The target was a DUF3572 domain-containing protein from Alphaproteobacteria: MPNRRTPNTEESEIIALKALGFLAADPDRLERFLALTGMTPQAIRPLAADPMFLGGVLDHLLSDQTLLLVFAETAGLTPGGIEAARASLPGAANDF

The starting antibody Fv, numbered sequentially along each chain, was: VH: QVQLVQSGAEVKKPGSSVKVSCKASGGIFSRYLFSWVRQAPGQGLEWMGRILVIYNVPNYAQKFQGRVTITADKSTSTAYMELSSLRSEDTAVYYCARDPGRFMTPKVRFEYWGQGTLVTVSS VL: DIQMTQSPSSVSASVGDRVTITCRASQGISNYLAWYQQTPGKAPKLLIYAASNLQSGVPSRFSGSGSGTDFTLTISSLQPEDFATYYCQQLDKLPLTFGPGTKVDIK

Here is the predicted structure of the unmutated complex.
């Protein structure tokens, strides 16, 4: 059975940065991300180090099952691991 | 009980600017996308742009790029749309509208609308 | 830009009639389509989202169908309060765009 540690904040930020790179590598995925979230490419650059923004990137993936599964396989992660990474970044459920 | 309440009607001269406000209640203001939509008399609806409040990221329809500025004030839960260099064809009712979805997970619909603000541009 | 068209531009109908309005996108928008009702002097009101989902509080006589480029709004039995203008909107790609509207008038 998987014996998975909850990732710390730094590990979770790395996972979210990989997710951002995964979105940016495919023009259709990037276009959809920008259209849905209200982001622009110019606004993303200064936010790439912001844990609140990085949590939001993972929220985008977690809201789309197909996208989540492709990212998880590409990154060598499980969906549960991605959920755990999201939970350790600010902006989770209590911020709504 | 989401409610969007807009500022009152305005009469403006060509070449001037107008700033319309949209005060939001219900939910955490900073977590939402706010759009501005206008409707000239007897005409259809036209999307002007939007703002992602949390990061102060506006997007504008190309038609309005350079003349429109969309902003938000988190402390008053108010979104603003300012249109400059007004022309007679800018006479319209201006609406704010909001997606009900949360930050980065929008629901992709304009569920909530303000009551509209008539802006009349005349000499 | 994605151009949205609607057909018919207007329709005269009686209470109890079935009314069908179509909306066409110039390119595929999946199911990112909403329908709005607008009465004179009032803000638009959301009826249908994601092409076919009925908004909370909207009567079940309203229904939506379609995906891709062709979409339909149906009013199964027209009521007096349904005489209004109906707009479709695509929310798939920026700029967000509306159809030109379909006016439903009393016959």
């Amino acid at each position: 059975m998987p014996n998975r540690r909850t990732p710390n904040t730094e590990e979770s930020e790395i996972i979210a940065l990989k997710a951002l790179g995964f979105l940016a590598a495919d023009p259709d995925r990037l276009e959809r991300f920008l259209a849905l979230t209200g982001m622009t490419p110019q606004a993303i650059r200064p936010l790439a180090a912001d844990p609140m923004f990085l949590g939001g990137v993972l929220d985008h993936l977690l809201s789309d099952q197909t996208l989540l599964l492709v990212f998880a396989e590409t990154a060598g992660l499980t969906p549960g691991g991605i959920e755990a990474a999201r939970a350790s970044l600010p902006g989770a459920a209590n911020d709504f | 009980q989401v409610q969007l309440v807009q500022s009152g009607a305005e009469v403006k001269k060509p070449g001037s600017s107008v700033k319309v406000s949209c005060k939001a209640s219900g939910g955490i203001f900073s977590r939402y996308l706010f759009s501005w939509v206008r409707q000239a008399p007897g005409q259809g609806l036209e999307w002007m742009g939007r703002i992602l409040v949390i990061y102060n990221v506006p997007n504008y329809a190309q038609k309005f790029q350079g003349r429109v500025t969309i902003t938000a004030d988190k402390s008053t839960s108010t979104a603003y749309m300012e249109l400059s260099s007004l022309r007679s064809e800018d006479t319209a009712v201006y609406y704010c509208a909001r997606d009900p979805g949360r930050f980065m997970t929008p629901k992709v619909r304009f569920e909530y609308w303000g009551q509209g603000t008539l802006v009349t541009v005349s000499s | 830009d994605i151009q949205m068209t609607q057909s018919p531009s207007s329709v005269s109908a009686s209470v109890g009639d079935r009314v069908t309005i179509t909306c066409r996108a110039s390119q595929g928008i999946s199911n990112y389509l909403a329908w709005y009702q607008q009465t004179p002097g009032k803000a638009p009101k959301l009826l249908i989202y994601a092409a076919s989902n009925l908004q909370s509080g909207v009567p079940s006589r309203f229904s939506g169908s379609g995906s891709g480029t062709d979409f339909t709004l149906t009013i199964s039995s027209l009521q007096p309060e349904d005489f209004a203008t109906y707009y479709c909107q695509q929310l798939d790609k920026l700029p967000l765009t509306f159809g030109p509207g379909t006016k439903v008038d009393i016959k």

All structures and outcomes were computed rather than measured, with each mutation judged by how its predicted interface scored.

The first round introduced H:K107Y in CDR-H3 (H: and L: mark the heavy and light chains, and target residues have no prefix). H:Lys107 had made no consistent contact with the target. The modelled interface improved, and the variant became the parent sequence. The tyrosine found no steady partner either, but the pose shifted: H:Arg102 gained a backbone hydrogen bond with Leu36 and packing against Leu36 and Thr37, while H:Met104 left Phe33, Thr37 and Phe53. The benefit was probably indirect, arising from how the loop sat.

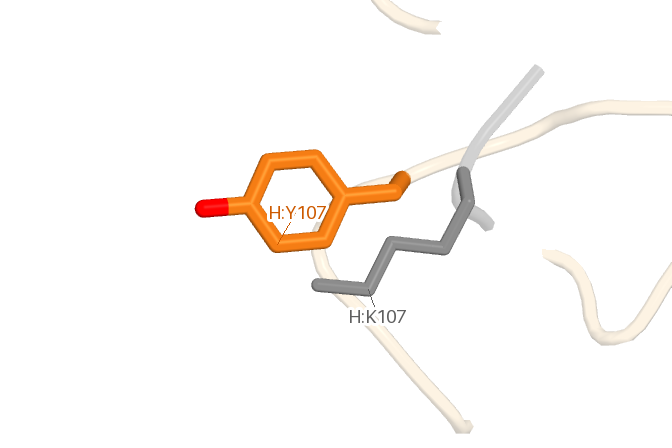
H:K107Y, with the old side chain gray and the new one orange; target residues, blue in other close-ups, are too distant to appear. Only one of the repeated predictions is pictured each time, with dashes for its possible hydrogen bonds; the text counts only contacts that most of the models share.

Round two tested H:Y55W in CDR-H2, where the tyrosine rested against Leu47 and Phe53. The mutation was predicted to be strongly deleterious. No reliable pose emerged, so the cause is uncertain, but the larger indole may not have fitted this hydrophobic patch.

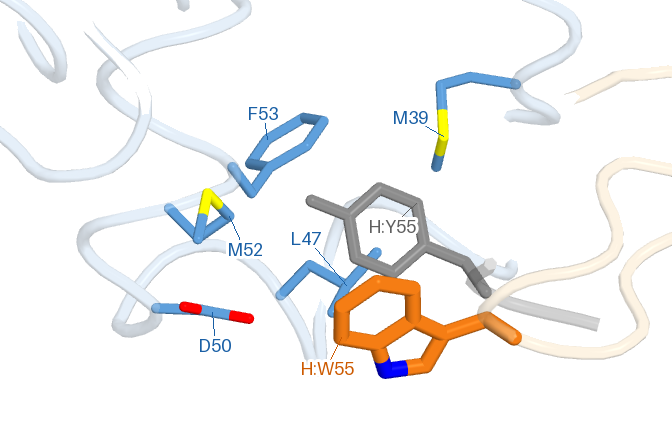
H:Y55W overlaid on the parent pose, with Met39, Leu47, Asp50, Met52 and Phe53.

Round three paired H:Y55K with H:P58T, replacing the same tyrosine and a proline that grazed Thr40. This variant was far inferior by the score and could not be placed with confidence. Putting a charge against Leu47 and Phe53 could be costly, and removing proline could loosen the loop, but the two effects were not separated.

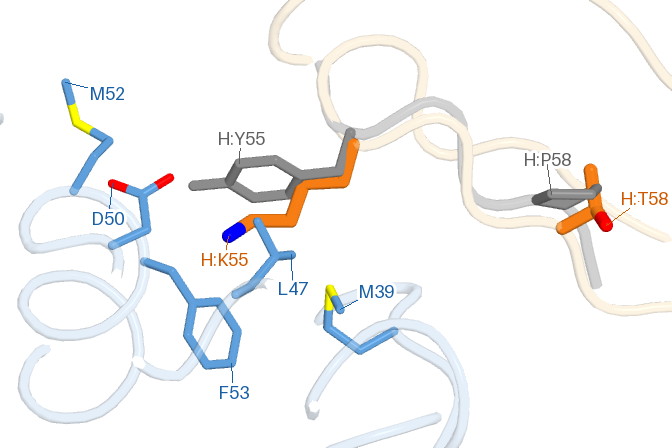
H:Y55K and H:P58T overlaid on the parent pose, with Met39, Leu47, Asp50, Met52 and Phe53.

Round four combined H:R102L in CDR-H3 with L:D92S in CDR-L3. H:Arg102 had touched Leu36, Thr37, His60 and Ser63, with hydrogen bonds to His60 and the Leu36 backbone, while L:Asp92 had formed a salt bridge with Arg32. The pair was computed to be favorable and was carried forward.

H:Leu102 now lay against Phe33, Thr37, Phe53 and Gly56, its backbone hydrogen-bonded to that of Thr37. Its neighbor H:Phe103 gave up Phe33, Thr37 and Met39 and reached Met52, and H:Leu33 picked up Gly38. L:Ser92 held Arg32 through a hydrogen bond, and L:Lys93 gained a salt bridge with Glu31. Leucine plausibly suited the largely nonpolar patch, although neither mutation can be credited alone.

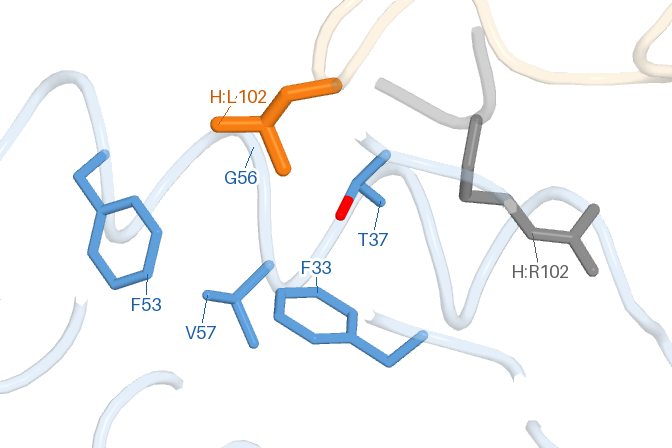
H:R102L, with the earlier binder overlaid on the new pose, beside Phe33, Thr37, Phe53, Gly56 and Val57.

In round five, H:L33F and L:I29L changed the first CDR of each chain. H:Leu33 had sat against Gly38, and L:Ile29 had only brushed Arg32. The modelled interface deteriorated sharply, leaving no trustworthy pose. Packing against glycine means lying close to the target backbone, where a phenyl ring may have lacked room, though the light-chain mutation could also have been responsible.

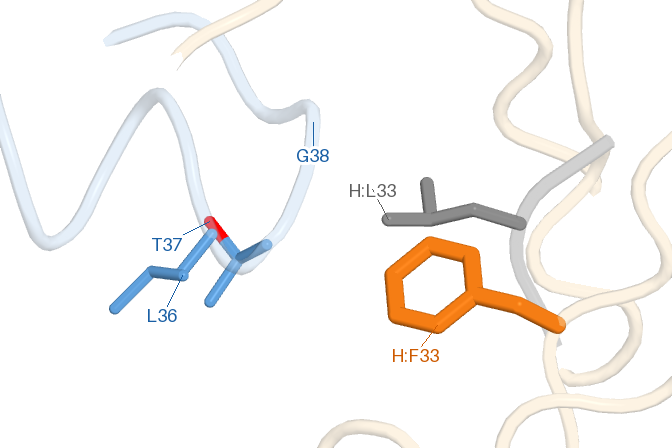
H:L33F, shown with Leu36, Thr37 and Gly38.

Round six made L:Y32R in CDR-L1, whose tyrosine contacted Arg32 and Leu36 and hydrogen-bonded to Asp64. It was computed to be highly unfavorable. The new arginine lay close to the target's Arg32, and H:Leu102 lost Phe33, Phe53 and its backbone bond to Thr37. Repulsion between the positive charges probably unsettled the wider interface.

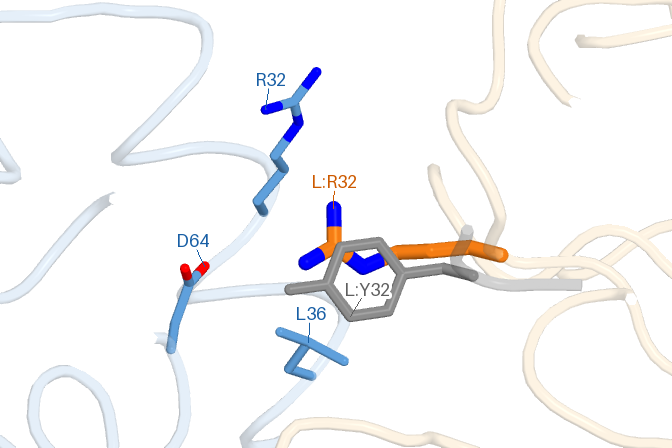
L:Y32R, shown with the target's Arg32, Leu36 and Asp64.

Round seven brought H:L52Y to CDR-H2, where leucine covered Gly38 and Met39. By the score, the variant was far inferior to the parent sequence. Without a dependable pose, its contacts could not be read. One possibility is that the tyrosine hydroxyl had neither space nor a hydrogen-bond partner there.

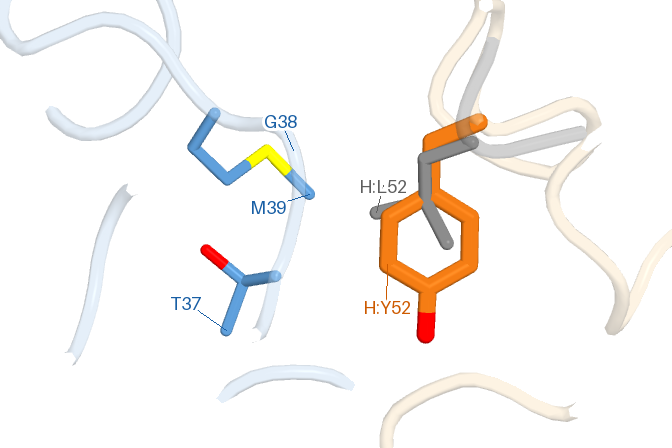
H:L52Y, shown with Thr37, Gly38 and Met39.

In round eight, H:V108L lengthened a CDR-H3 side chain that leaned on Leu36. The prediction was deleterious. Leucine still touched Leu36, but H:Leu102 came away from Phe33 and Phe53, suggesting that the extra bulk displaced another part of the loop.

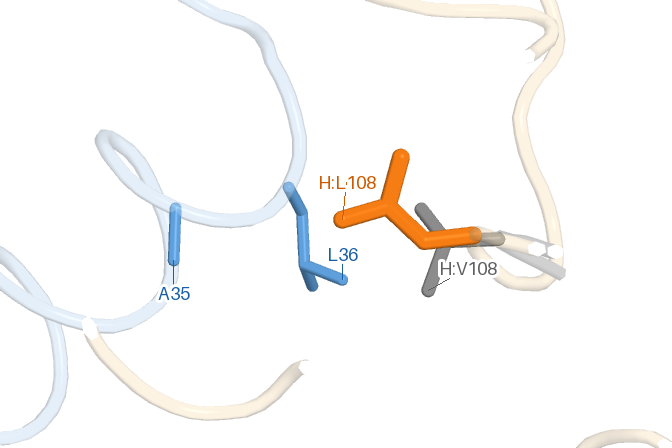
H:V108L, shown with Ala35 and Leu36.

Round nine tried H:L33V alone, shortening the side chain that met Gly38. The modelled interface deteriorated greatly, and the binder's placement became uncertain. Valine is hydrophobic too, but it branches nearer the backbone, so this position seemed to depend on leucine's reach and shape.

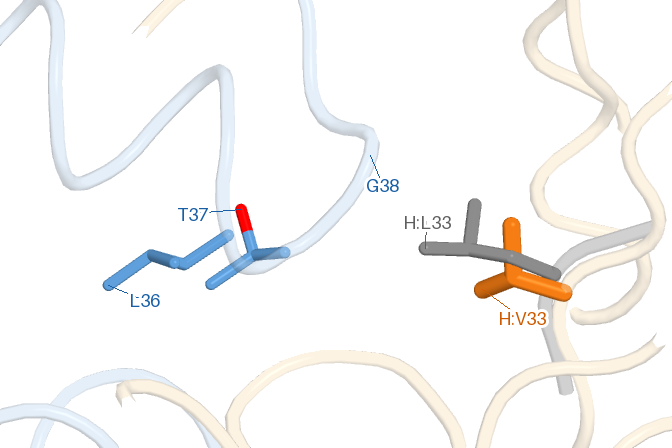
H:L33V overlaid on the parent pose, with Leu36, Thr37 and Gly38.

Round ten, H:T105S, removed a methyl group from a CDR-H3 residue in marginal contact with Leu36, Asp59, His60 and Ser63. This was predicted to be severely deleterious. Serine made no lasting contact, and H:Leu102 lost both Phe33 and Phe53 along with its backbone bond to Thr37. The branched threonine may have mattered mainly by holding the loop in shape.

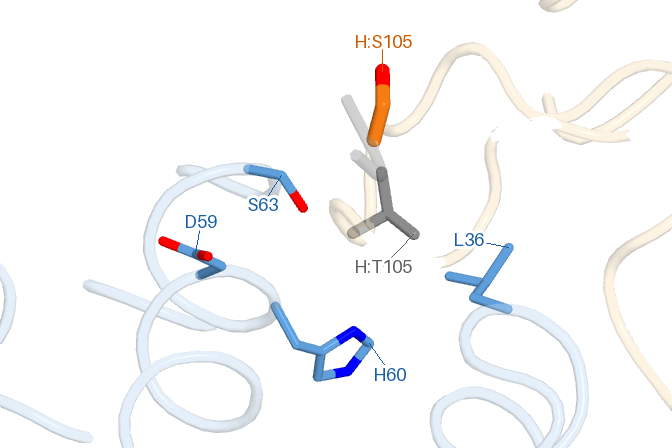
H:T105S, shown with Leu36, Asp59, His60 and Ser63.

Round eleven placed L:L91S in CDR-L3, where leucine lightly touched Ala35 and Leu36. The result was inferior by the score. Serine kept the same faint contacts, which therefore did not explain the outcome, though the loss of nonpolar bulk may have contributed.

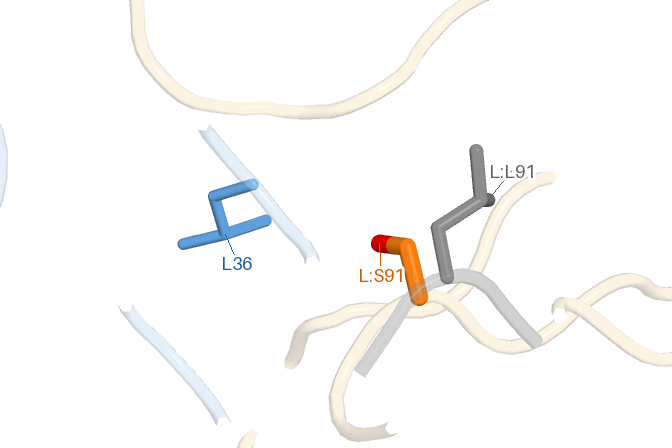
L:L91S, shown with Leu36.

Round twelve replaced that same leucine, at the fringe of Ala35 and Leu36, through L:L91F. The mutation was predicted to be beneficial and joined the parent sequence. The ring packed against Leu36, as did H:Pro106, while H:Tyr107 and H:Arg109 gained hydrogen bonds to the backbones of Ser63 and Leu36, respectively. In exchange, H:Val108 left Leu36 and H:Leu102 lost its backbone bond to Thr37. The larger ring likely filled space beside Leu36 and helped CDR-H3 settle around it.

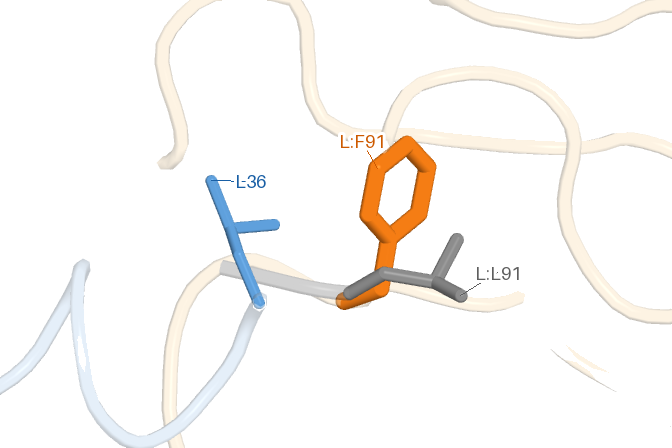
L:L91F, shown with Leu36.

Round thirteen joined H:S30F in CDR-H1 with L:F91I. The serine had no regular target partner, whereas the phenylalanine lay on Leu36. Together they were computed to be unfavorable. H:Phe30 reached Phe96 and L:Ile91 still met Leu36, but H:Pro106 lost its contact with Leu36. Poorer packing there may have outweighed the added contact, although neither mutation was tested alone.

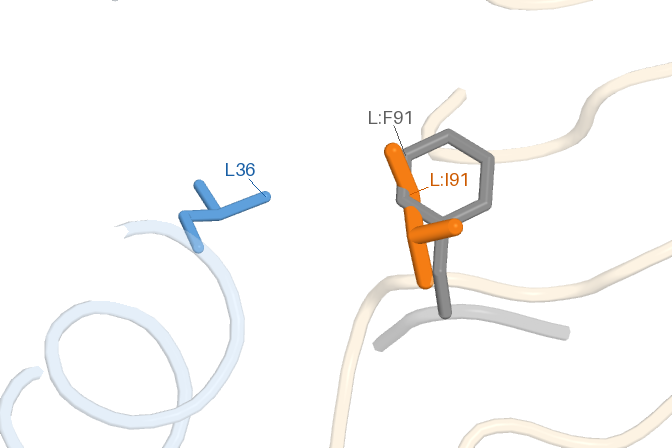
L:F91I, shown with Leu36.

In round fourteen, H:L52V shortened the leucine lying over Gly38 and Met39. The modelled interface deteriorated. Valine retained both contacts, but H:Leu33 lost Thr37 and Gly38, so a smaller residue here may have given less support to neighboring packing.

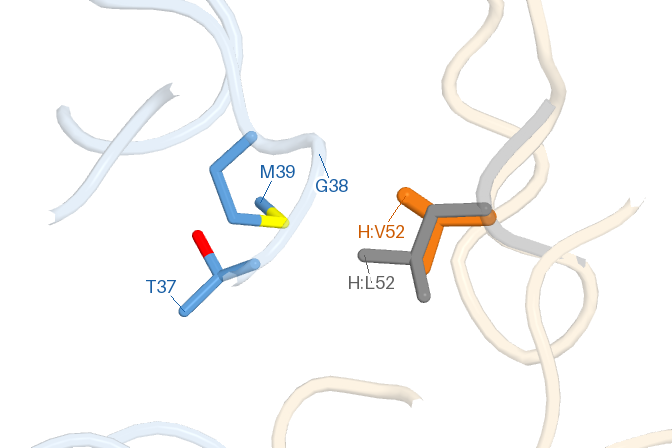
H:L52V, shown with Thr37, Gly38 and Met39.

Round fifteen tested H:L52F at the same contact with Gly38 and Met39. It was predicted to be roughly neutral, and the parent sequence kept its leucine. The ring preserved both contacts, H:Leu102 regained its backbone bond to Thr37, and H:Val57 lost Met39, changes that may have offset each other. Tolerance of phenylalanine suggested that tyrosine's difficulty had come from its hydroxyl.

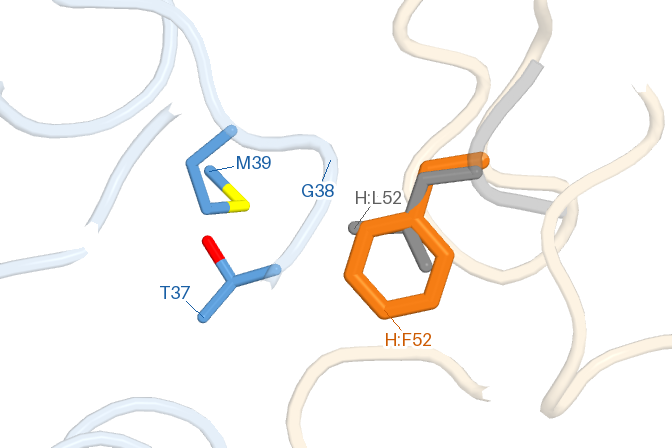
H:L52F, shown with Thr37, Gly38 and Met39.

Round sixteen, H:F103Y, added a hydroxyl to the CDR-H3 ring that rested on Met52 and Gly56. By the score, the variant was about level with the parent sequence, and it was not adopted. Tyrosine kept that packing and added a hydrogen bond to the Met52 backbone, which perhaps only repaid the cost of taking the hydroxyl out of water.

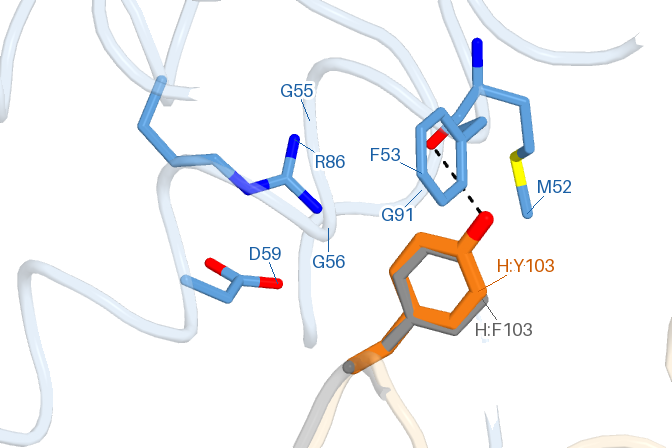
H:F103Y, shown with Met52, Phe53, Gly55, Gly56, Asp59, Arg86 and Gly91.

The best design was the one from round twelve, carrying H:R102L, H:K107Y, L:L91F and L:D92S. It was far superior to the starting design by the score, and its interface was predicted with confidence.

Its sequence was: VH: QVQLVQSGAEVKKPGSSVKVSCKASGGIFSRYLFSWVRQAPGQGLEWMGRILVIYNVPNYAQKFQGRVTITADKSTSTAYMELSSLRSEDTAVYYCARDPGLFMTPYVRFEYWGQGTLVTVSS VL: DIQMTQSPSSVSASVGDRVTITCRASQGISNYLAWYQQTPGKAPKLLIYAASNLQSGVPSRFSGSGSGTDFTLTISSLQPEDFATYYCQQFSKLPLTFGPGTKVDIK

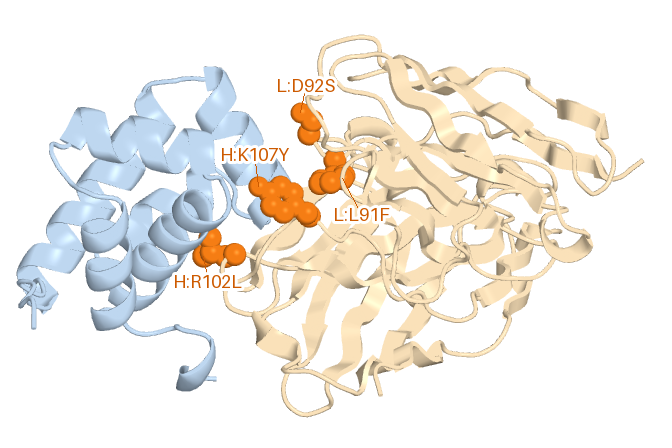
The final complex, with the target pale blue, the binder pale orange and the side chains that differ from the start as orange spheres.

Overall, the predictions favored closely fitted hydrophobic side chains on the target's nonpolar surface. H:Leu102 lay against Phe33 and Phe53, with H:Tyr55 on Leu47 and Phe53, and either phenylalanine or tyrosine served at H:103 beside Met52. Along Thr37 to Met39, they favored leucine at H:33 and leucine or phenylalanine at H:52. Leu36 was best enclosed by L:Phe91, L:Tyr32 and H:Pro106. Polar contacts completed the interface: L:Ser92 met Arg32, L:Lys93 paired with Glu31, and H:Arg50, H:Tyr107 and H:Arg109 hydrogen-bonded to the target backbone.

The predictions disfavored a positive charge at L:32, tryptophan at H:55, tyrosine at H:52, and smaller side chains at H:33, H:52 or L:91. Even conservative replacements of H:Thr105 and H:Val108 were unfavorable, and both drew H:Leu102 away from Phe33 and Phe53, so the favored designs preserved the CDR-H3 residues that appeared to keep that leucine seated.